# Fitting a nanobody to a bacterial CoA-binding protein

The starting design is a 116-residue nanobody that meets its target, a bacterial CoA-binding protein, with all three CDR loops and part of its framework.

Target sequence: MNPTEYGLIAVVGVSDNASKYGYKIFRDLLKAGYPVKGVNPKGGFVLGNRLYPSLDEIEKRPDLVITVIPPDATVAVIEQCNKLGIKTVWMQPGSESPAALKKAKLYGIKTVTACFMVQKGVW

Starting nanobody: QVQLQESGGGLVQAGGSLRLSCVASGRITDSYIMVWFRQAPGKERKFVAAILRETPWYAESVKGRFTISRDNAKNTVHLQMNSLKPEDTAVYYCHSYDLDKGKKYWGKGTQVTVSS

Here is the predicted structure of the unmutated complex.
């Protein structure tokens, strides 16, 4: 396993609520040694790591974005990815929408609608 | 501790159907992701289907032909496989991840062989 294979990962939708998938994804990427930053508009801290209010506040541009947010919020993330030059977005099941997929296609952003954690053997 | 046992594999002609079952020895709750993987001879283990709570998702190669379902009351997960093709031939593994405890479980697999 090479945890740097995907570059810097940003998880959009990280919560300090341990029952939420955003928390569990972030926790388990950290435990597996992936370079990962968490994004939540409210900021805060999770597991001793600062949460960034937006993708553009992360000093190093993420190479991969994972969304674990409601589908109606995902379109805005796709727009931010285009602005920042981020070319790959993994939408966790339930985070996708036709509008987000259409926008990503327009911008030349590669999308995967699947659970990153299962597909890559973290889970 | 959860132990997983697959059943329902066998030999079937192309175009046919099989229903795989996976029985867990411990209680499966909504905090468990239930997954089917498959491994053809000489190839890497590949994702087939998964379900978390009520939400399933599938590998593109099986979408529309396979249906994953779970019955928490019976501690079972099923994979209904329709319109089977020879390329579906593989050992099928039941896999579970406990999202609360961070633990993985694997079954021993069941052979599915699809003849032309």
């Amino acid at each position: 396993m090479n945890p740097t294979e995907y570059g810097l990962i940003a998880v959009v939708g990280v919560s300090d609520n341990a029952s939420k998938y955003g928390y569990k994804i972030f926790r388990d990427l950290l435990k597996a040694g992936y370079p990962v930053k968490g994004v939540n508009p409210k900021g805060g801290f999770v597991l001793g790591n600062r949460l960034y209010p937006s993708l553009d506040e992360i000093e190093k541009r993420p190479d991969l974005v994972i969304t674990v947010i409601p589908p109606d919020a995902t379109v805005a993330v796709i727009e931010q990815c285009n602005k920042l030059g981020i070319k790959t977005v993994w939408m966790q099941p339930g985070s996708e929408s036709p509008a987000a997929l259409k926008k990503a296609k327009l911008y030349g952003i590669k999308t995967v609608t699947a659970c990153f954690m299962v597909q890559k053997g973290v889970w | 501790q959860v132990q997983l046992q697959e059943s329902g594999g066998g030999l079937v002609q192309a175009g046919g159907s099989l229903r795989l079952s996976c029985v867990a020895s411990g209680r499966i709750t909504d905090s468990y992701i239930m997954v089917w993987f498959r491994q053809a001879p000489g190839k890497e283990r590949k994702f087939v289907a998964a379900i978390l709570r009520e939400t399933p998702w599938y590998a593109e190669s099986v979408k529309g032909r396979f249906t994953i379902s779970r019955d928490n009351a019976k501690n079972t997960v099923h994979l209904q496989m329709n319109s089977l093709k020879p390329e579906d031939t593989a050992v099928y593994y039941c896999h579970s991840y406990d999202l609360d405890k961070g633990k993985k479980y694997w079954g021993k697999g069941t052979q599915v062989t699809v003849s032309s």

Numbering runs sequentially along each chain, not by an antibody scheme. Every structure and every effect on binding described here is computed, not measured in a laboratory.

The binder's Ile33 and Val35 (CDR1) and Phe47 (framework) gather around the target's Val118. In CDR2, Leu52 rests on the target's Tyr21, and Trp57 on its Pro93 and Cys115. In CDR3, His95, Tyr97, Leu99 and Lys104 surround the target's Trp123, while Asp100 forms a salt bridge with its Lys24.

Each round mutates the reference, the best binder so far.

## CDR2 and CDR3 at the target's Tyr21 and Trp123

Does Pro56→Ala/Tyr97→Lys improve complementarity with the target?

Result: No, predicted binding worsens, and the reference stays. Position 56 makes no lasting contact either way. Lys97 still lies against the target's Trp123 but trades tyrosine's hydrogen bond to Asp28 for one to the Val122 backbone. Either that exchange or a looser CDR2 without proline could be responsible.

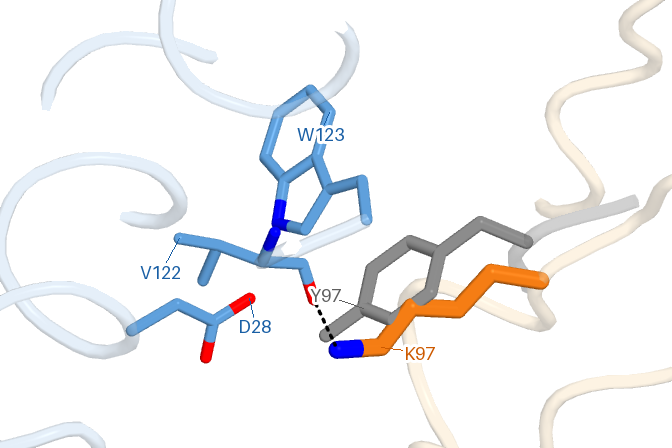
Tyr97→Lys near the target's Asp28, Val122 and Trp123, with the old side chain gray, the new one orange and target residues blue. Throughout, dashed lines are the polar contacts of just the one model drawn; the text counts only contacts that most of the models share.

What is the expected affinity change for Leu52→Glu/His95→Gly?

Result: A large decrease, and the pair is dropped. The model cannot place this binder reliably. Glutamate puts a charge where leucine met the target's Tyr21, and glycine removes the side chain that touched Trp123 and hydrogen-bonded to its backbone.

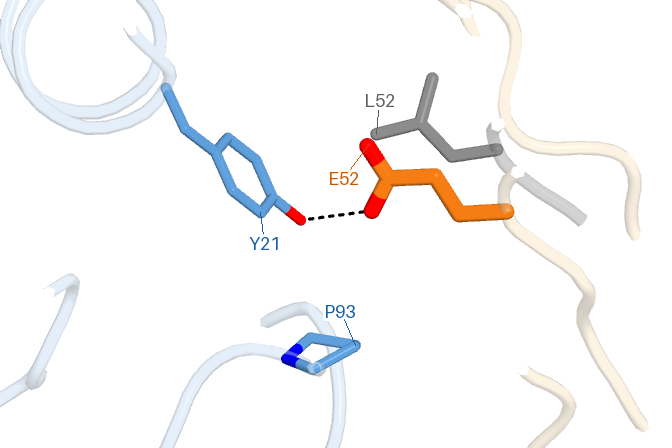
Leu52→Glu with the target's Tyr21 and Pro93.

Does Leu52→Phe make the association less stable?

Result: Yes, it is predicted to be less stable, so leucine stays. Phenylalanine keeps the contact with the target's Tyr21, and small contacts appear elsewhere, but the binder's Leu99 loses its backbone hydrogen bond to the target's Arg27. The bulkier ring may disturb the neighboring fit.

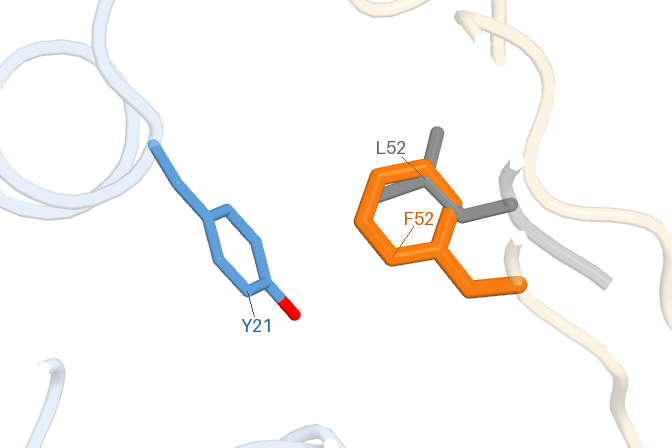
Leu52→Phe beside the target's Tyr21.

Does Ile33→Pro/Leu99→Glu bind more tightly or more loosely than the reference?

Result: Far more loosely, by prediction, with no dependable binding position; neither mutation is kept. Ile33 had covered the target's Val118, and Leu99 its Lys24 and Trp123. Proline may distort CDR1, while glutamate brings charge into a largely nonpolar contact.

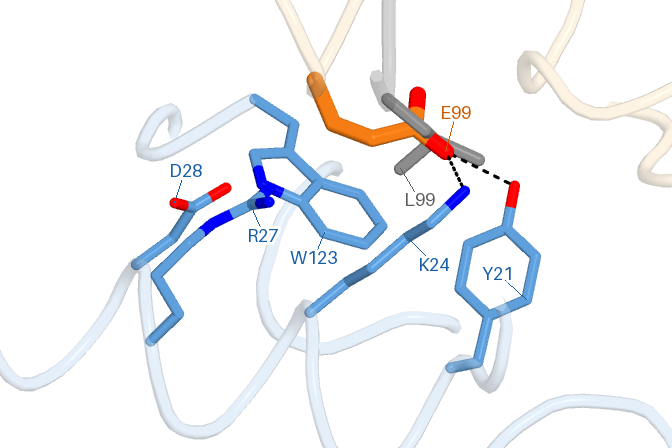
Leu99→Glu among the target's Tyr21, Lys24, Arg27, Asp28 and Trp123.

How does binding fare with Leu52→Arg/Leu99→Asn?

Result: Predicted binding is severely impaired, and the reference stands. Arg52 still meets the target's Tyr21, and Asn99 keeps leucine's contacts with Lys24, Arg27 and Trp123. The contacts alone do not explain the drop, though partly burying polar groups in place of leucines is probably costly.

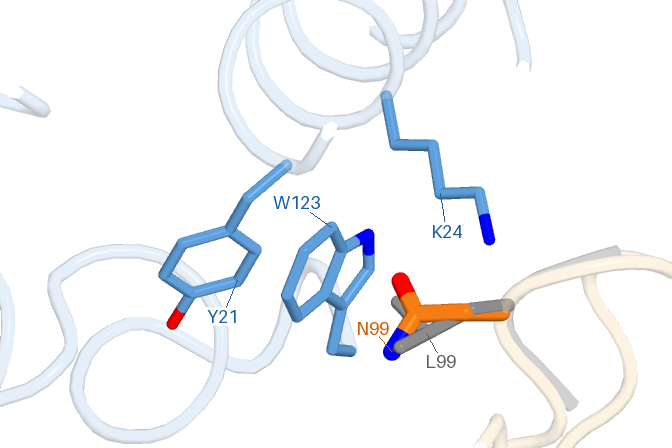
Leu99→Asn near the target's Tyr21, Lys24 and Trp123.

Does Leu52→Lys/Tyr97→Thr improve complementarity?

Result: No, predicted binding worsens sharply and the complex becomes uncertain, so both are discarded. Lysine places a charge where leucine touched the target's Tyr21. Threonine is probably too short to reproduce tyrosine's contacts with the target's Asp28 and Trp123.

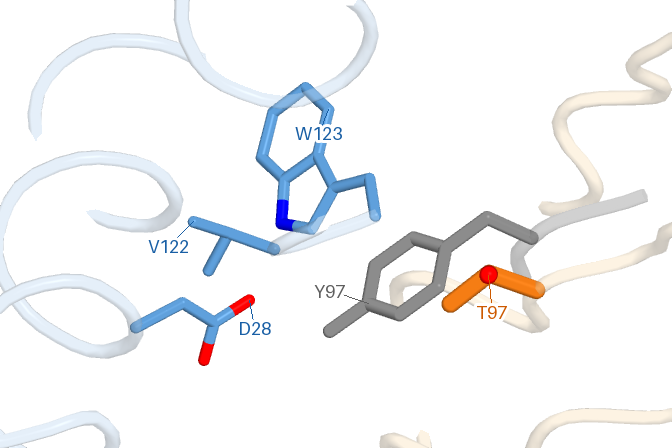
Tyr97→Thr with the target's Asp28, Val122 and Trp123.

## CDR3 along the target's Arg27 and Asp28

What is the expected affinity change for Tyr32→Met/Gly102→Glu?

Result: An increase, and this variant becomes the reference. Neither original residue held a lasting contact, and Met32 makes none. Glu102, however, lies against the target's Arg27 and forms salt bridges with Arg27 and Lys31. These plausibly outweigh repulsion from the target's nearby Asp28, although the two mutations are not tested separately.

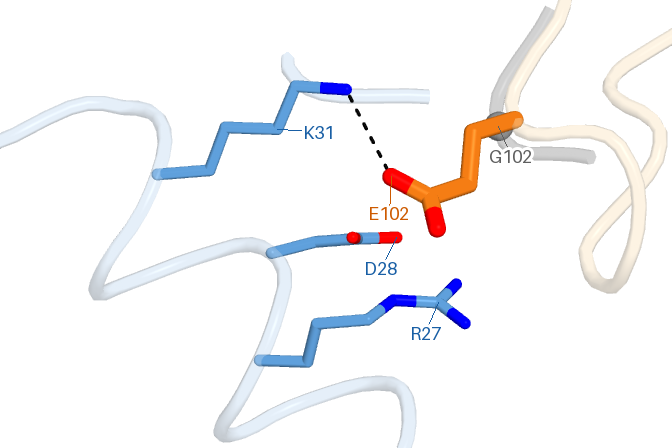
Gly102→Glu facing the target's Arg27, Asp28 and Lys31.

Does Tyr97→Leu/Lys104→Trp make the association less stable?

Result: Yes, much less stable in the model, which finds no convincing arrangement; the reference is unchanged. Both original residues flanked the target's Trp123, with Tyr97 hydrogen-bonding to its Asp28 and Lys104 to its Gly121 backbone. Neither new side chain is suited to making those bonds.

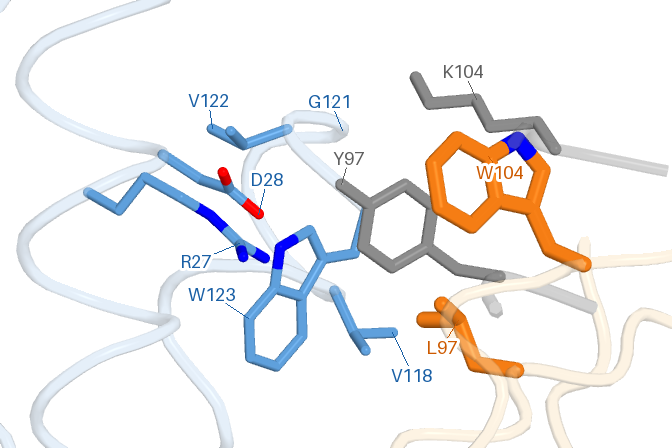
Tyr97→Leu/Lys104→Trp among the target's Arg27, Asp28, Val118, Gly121, Val122 and Trp123.

Does Tyr97→Leu alone bind more tightly or more loosely than the reference?

Result: More tightly, the model predicts, making this the new reference. Leucine gives up the hydrogen bond to the target's Asp28 but stays against Trp123, and the binder shifts. Its Ile33 now reaches the target's Cys115, and its Leu52 and Thr55 reach Pro93. Its Val35 leaves the target's Val118, and its Leu99 loses the contact with Lys24 and the backbone bond to Arg27. Leucine seems to allow a better overall seating, which implicates Lys104→Trp in the previous round's loss.

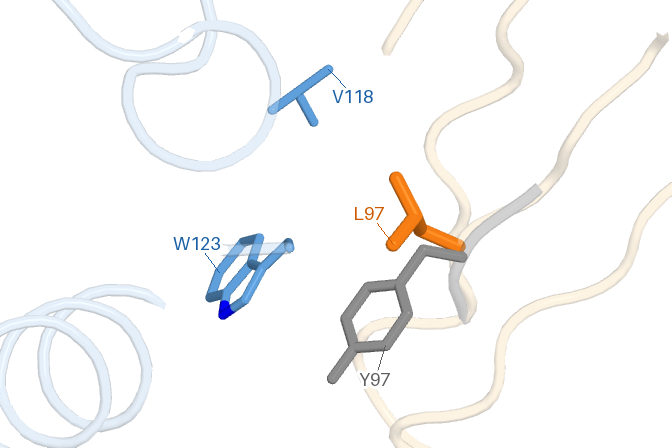
Tyr97→Leu near the target's Val118 and Trp123, with the old binder overlaid on the new pose.

## Around the target's Pro93 and Tyr21

How does binding fare with Arg53→Ile/Thr55→Asp?

Result: Predicted binding is impaired, so neither is retained. Arg53 only grazed the target's Pro93 and Gly94, and isoleucine loses even that. Asp55 touches both but lacks threonine's hydrogen bond to the target's Glu96. A negative charge near that glutamate may be unwelcome.

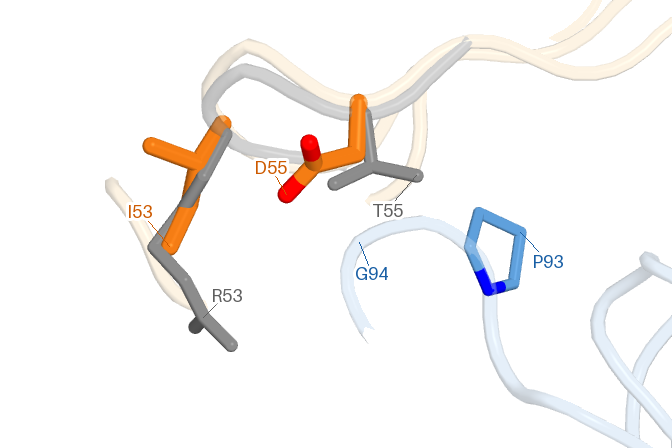
Arg53→Ile/Thr55→Asp at the target's Pro93 and Gly94, with the old binder superimposed on the new pose.

Does Thr55→Tyr/Asp100→Glu improve complementarity?

Result: Yes, predicted binding improves, and both enter the reference. Tyr55 also forgoes the bond to the target's Glu96, but lays an uncharged ring over Pro93 and Gly94, a natural surface for an aromatic group. Asp100 by now only brushed the target's Ser19 and Lys24, and Glu100 makes no lasting contact, so tyrosine is the likelier contributor. The binder's Ile33 also gains the target's Trp123 and its Trp57 gains Val118, but both happened in the previous round without a net benefit.

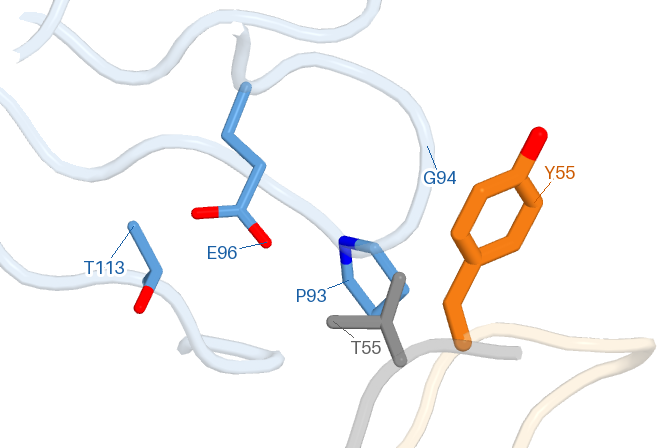
Thr55→Tyr with the target's Pro93, Gly94, Glu96 and Thr113.

What is the expected affinity change for Leu99→Asn?

Result: A decrease, so leucine remains. In the shifted arrangement, Leu99 touches the target's Tyr21 and Trp123, and its backbone hydrogen-bonds to Lys24. Asparagine preserves all this and adds a hydrogen bond to Tyr21, but the binder's Glu102 loses the salt bridge it has formed with the target's Lys24. The extra bond apparently cannot offset that loss and the poorer nonpolar fit.

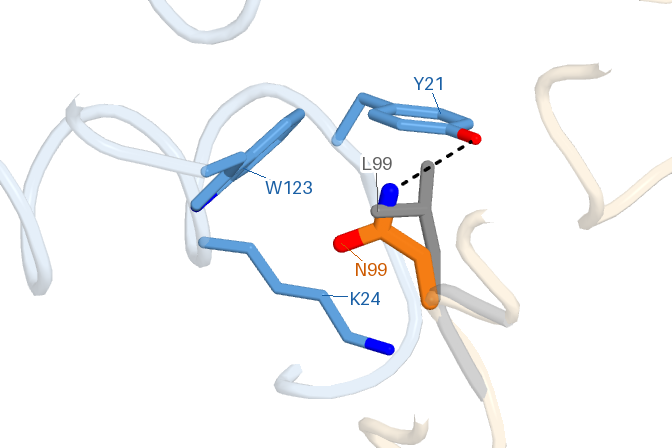
Leu99→Asn beside the target's Tyr21, Lys24 and Trp123.

Does Tyr55→Phe make the association less stable?

Result: No, predicted stability is about the same, and tyrosine stays. Phenylalanine covers the target's Pro93 and Gly94 just as tyrosine does, suggesting that the hydroxyl adds little.

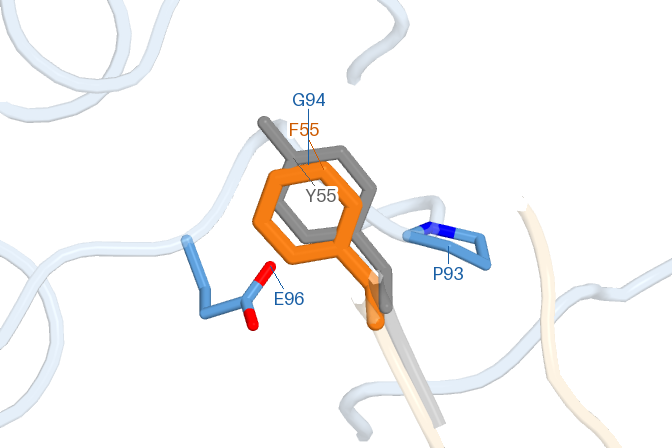
Tyr55→Phe with the target's Pro93, Gly94 and Glu96.

## The surface from the target's Pro93 to Trp123

Does Ile33→Met/Leu97→Val bind more tightly or more loosely than the reference?

Result: Much more loosely, according to the prediction, and both are set aside. Met33 adds the target's Cys115 to isoleucine's contacts with Val118 and Trp123, and Val97 still touches Trp123. The binder's Val35 regains the target's Val118 while its Trp57 loses it. These changes do not readily explain so large a drop.

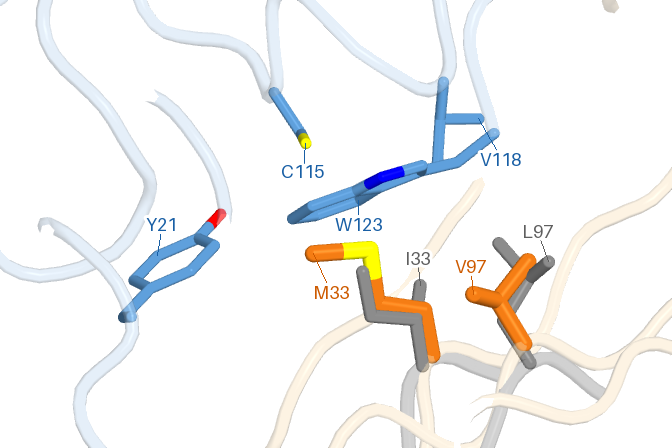
Ile33→Met/Leu97→Val among the target's Tyr21, Cys115, Val118 and Trp123.

How does binding fare with Leu99→Val?

Result: Modelled binding is impaired, and leucine is kept. Valine touches the target's Trp123 and Lys24 but loses Tyr21 and the backbone hydrogen bond. The binder's Leu52 also leaves the target's Pro93, and its Glu102 loses the Lys24 salt bridge. Being nonpolar seems insufficient here without leucine's reach.

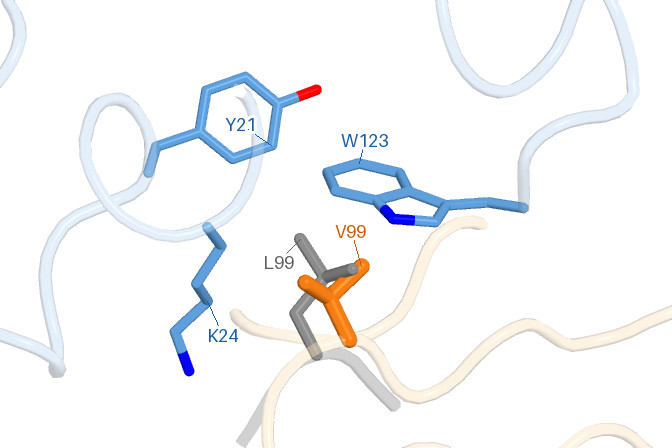
Leu99→Val near the target's Tyr21, Lys24 and Trp123.

Does Tyr55→Thr/Lys104→Leu improve complementarity?

Result: No, predicted binding is far worse, with no trustworthy placement, and the reference holds. The pair removes the ring over the target's Pro93 and Gly94 and the lysine alongside its Trp123. Earlier references tolerated Thr55, so suspicion falls on Lys104→Leu, though it is not tested alone.

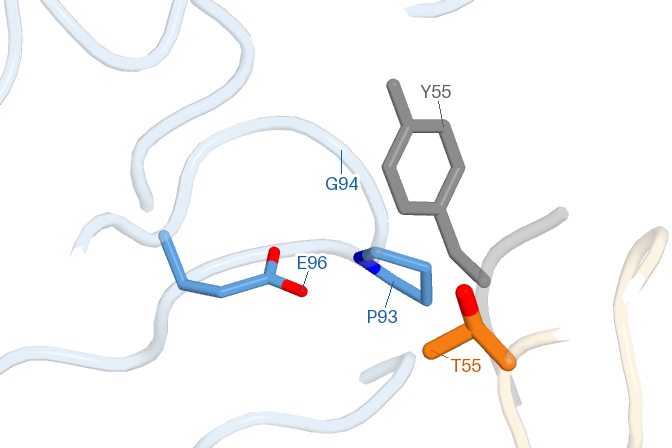
Tyr55→Thr with the target's Pro93, Gly94 and Glu96.

What is the expected affinity change for Trp57→Val?

Result: A large decrease, so tryptophan stays. Its broad ring spans the target's Pro93, Ala114, Cys115 and Val118 and hydrogen-bonds to Gln119. Valine reaches only Pro93, Thr113 and Ala114, and the binder's Leu52 also slips off Pro93. The lost coverage and hydrogen bond probably account for the drop.

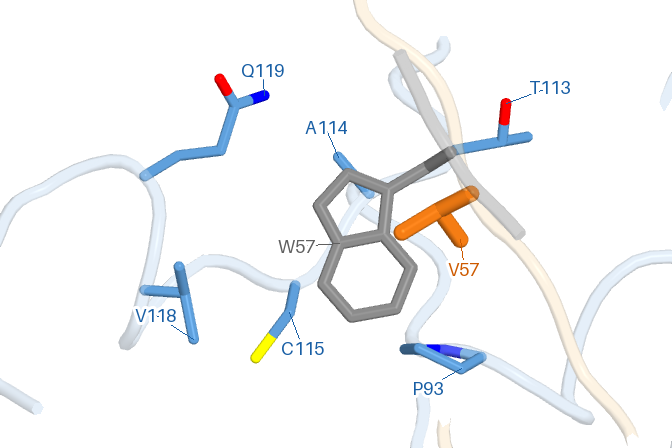
Trp57→Val among the target's Pro93, Thr113, Ala114, Cys115, Val118 and Gln119.

Does Leu52→Tyr/Leu97→Lys make the association less stable?

Result: Yes, computed stability falls, and neither is adopted. Tyr52 keeps the target's Tyr21 and Pro93, and Lys97 keeps Trp123, but the binder's Glu102 sits close to the target's similarly charged Asp28. Extra bulk at 52, charge at 97 or that repulsion could each contribute.

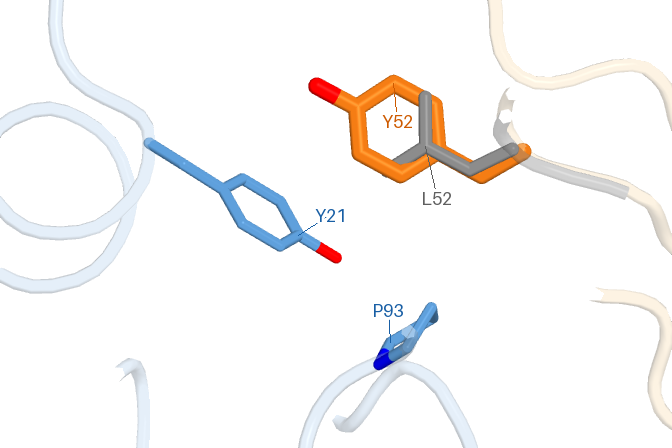
Leu52→Tyr beside the target's Tyr21 and Pro93.

Does Leu99→Met bind more tightly or more loosely than the reference?

Result: Neither; it is predicted to bind about as well, and leucine stays. Methionine retains the contacts with the target's Tyr21 and Trp123 and the backbone bond to Lys24, consistent with a need for a sufficiently long nonpolar side chain.

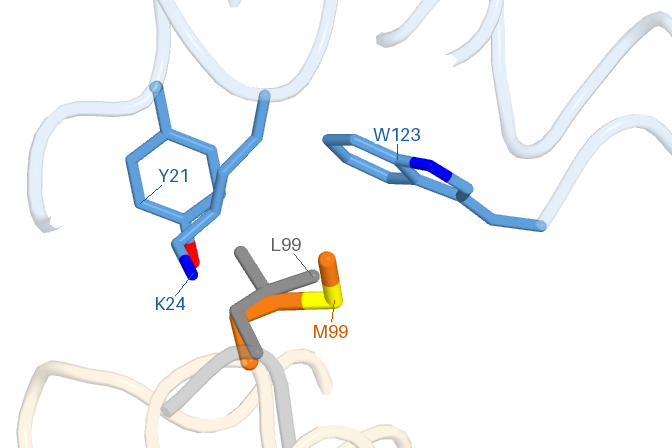
Leu99→Met with the target's Tyr21, Lys24 and Trp123.

## What this target wants

The best design carries Tyr32→Met/Thr55→Tyr/Tyr97→Leu/Asp100→Glu/Gly102→Glu. It is predicted to bind far better than the start, with a confidently modelled interface.

Final nanobody: QVQLQESGGGLVQAGGSLRLSCVASGRITDSMIMVWFRQAPGKERKFVAAILREYPWYAESVKGRFTISRDNAKNTVHLQMNSLKPEDTAVYYCHSLDLEKEKKYWGKGTQVTVSS

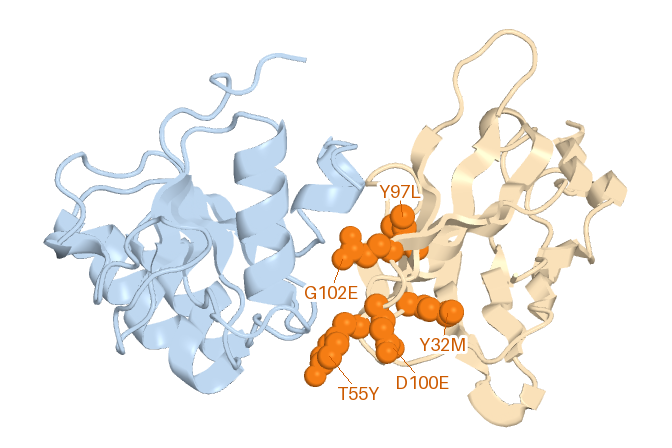
The whole final complex, with the target pale blue, the binder pale orange and side chains that differ from the start as orange spheres.

The predictions favor a mostly nonpolar interface with charge at its edge. In CDR2, they favor the binder's Trp57 across the target's Pro93 and Ala114–Gln119 stretch, Leu52 against Tyr21 and Pro93, and tyrosine or phenylalanine at 55 over Pro93 and Gly94. The binder's Ile33 and Phe47 cover the target's Val118.

In CDR3, they favor surrounding the target's Trp123 with leucine at 97, leucine or methionine at 99, and lysine at 104, while Glu102 pairs with the target's Lys24 and Arg27. The evidence for binder positions 33, 55, 102 and 104 rests largely on paired mutations, and Phe47 is never varied.

The predictions argue against shrinking the binder's Trp57, shortening Leu99 or making it polar, and putting a ring at 52. Charges at 52 or 97 and replacements for Lys104 appear only in paired variants, all predicted to bind less well. An added hydrogen bond is no guarantee of better predicted binding, and giving one up can pay when the nonpolar surfaces fit better.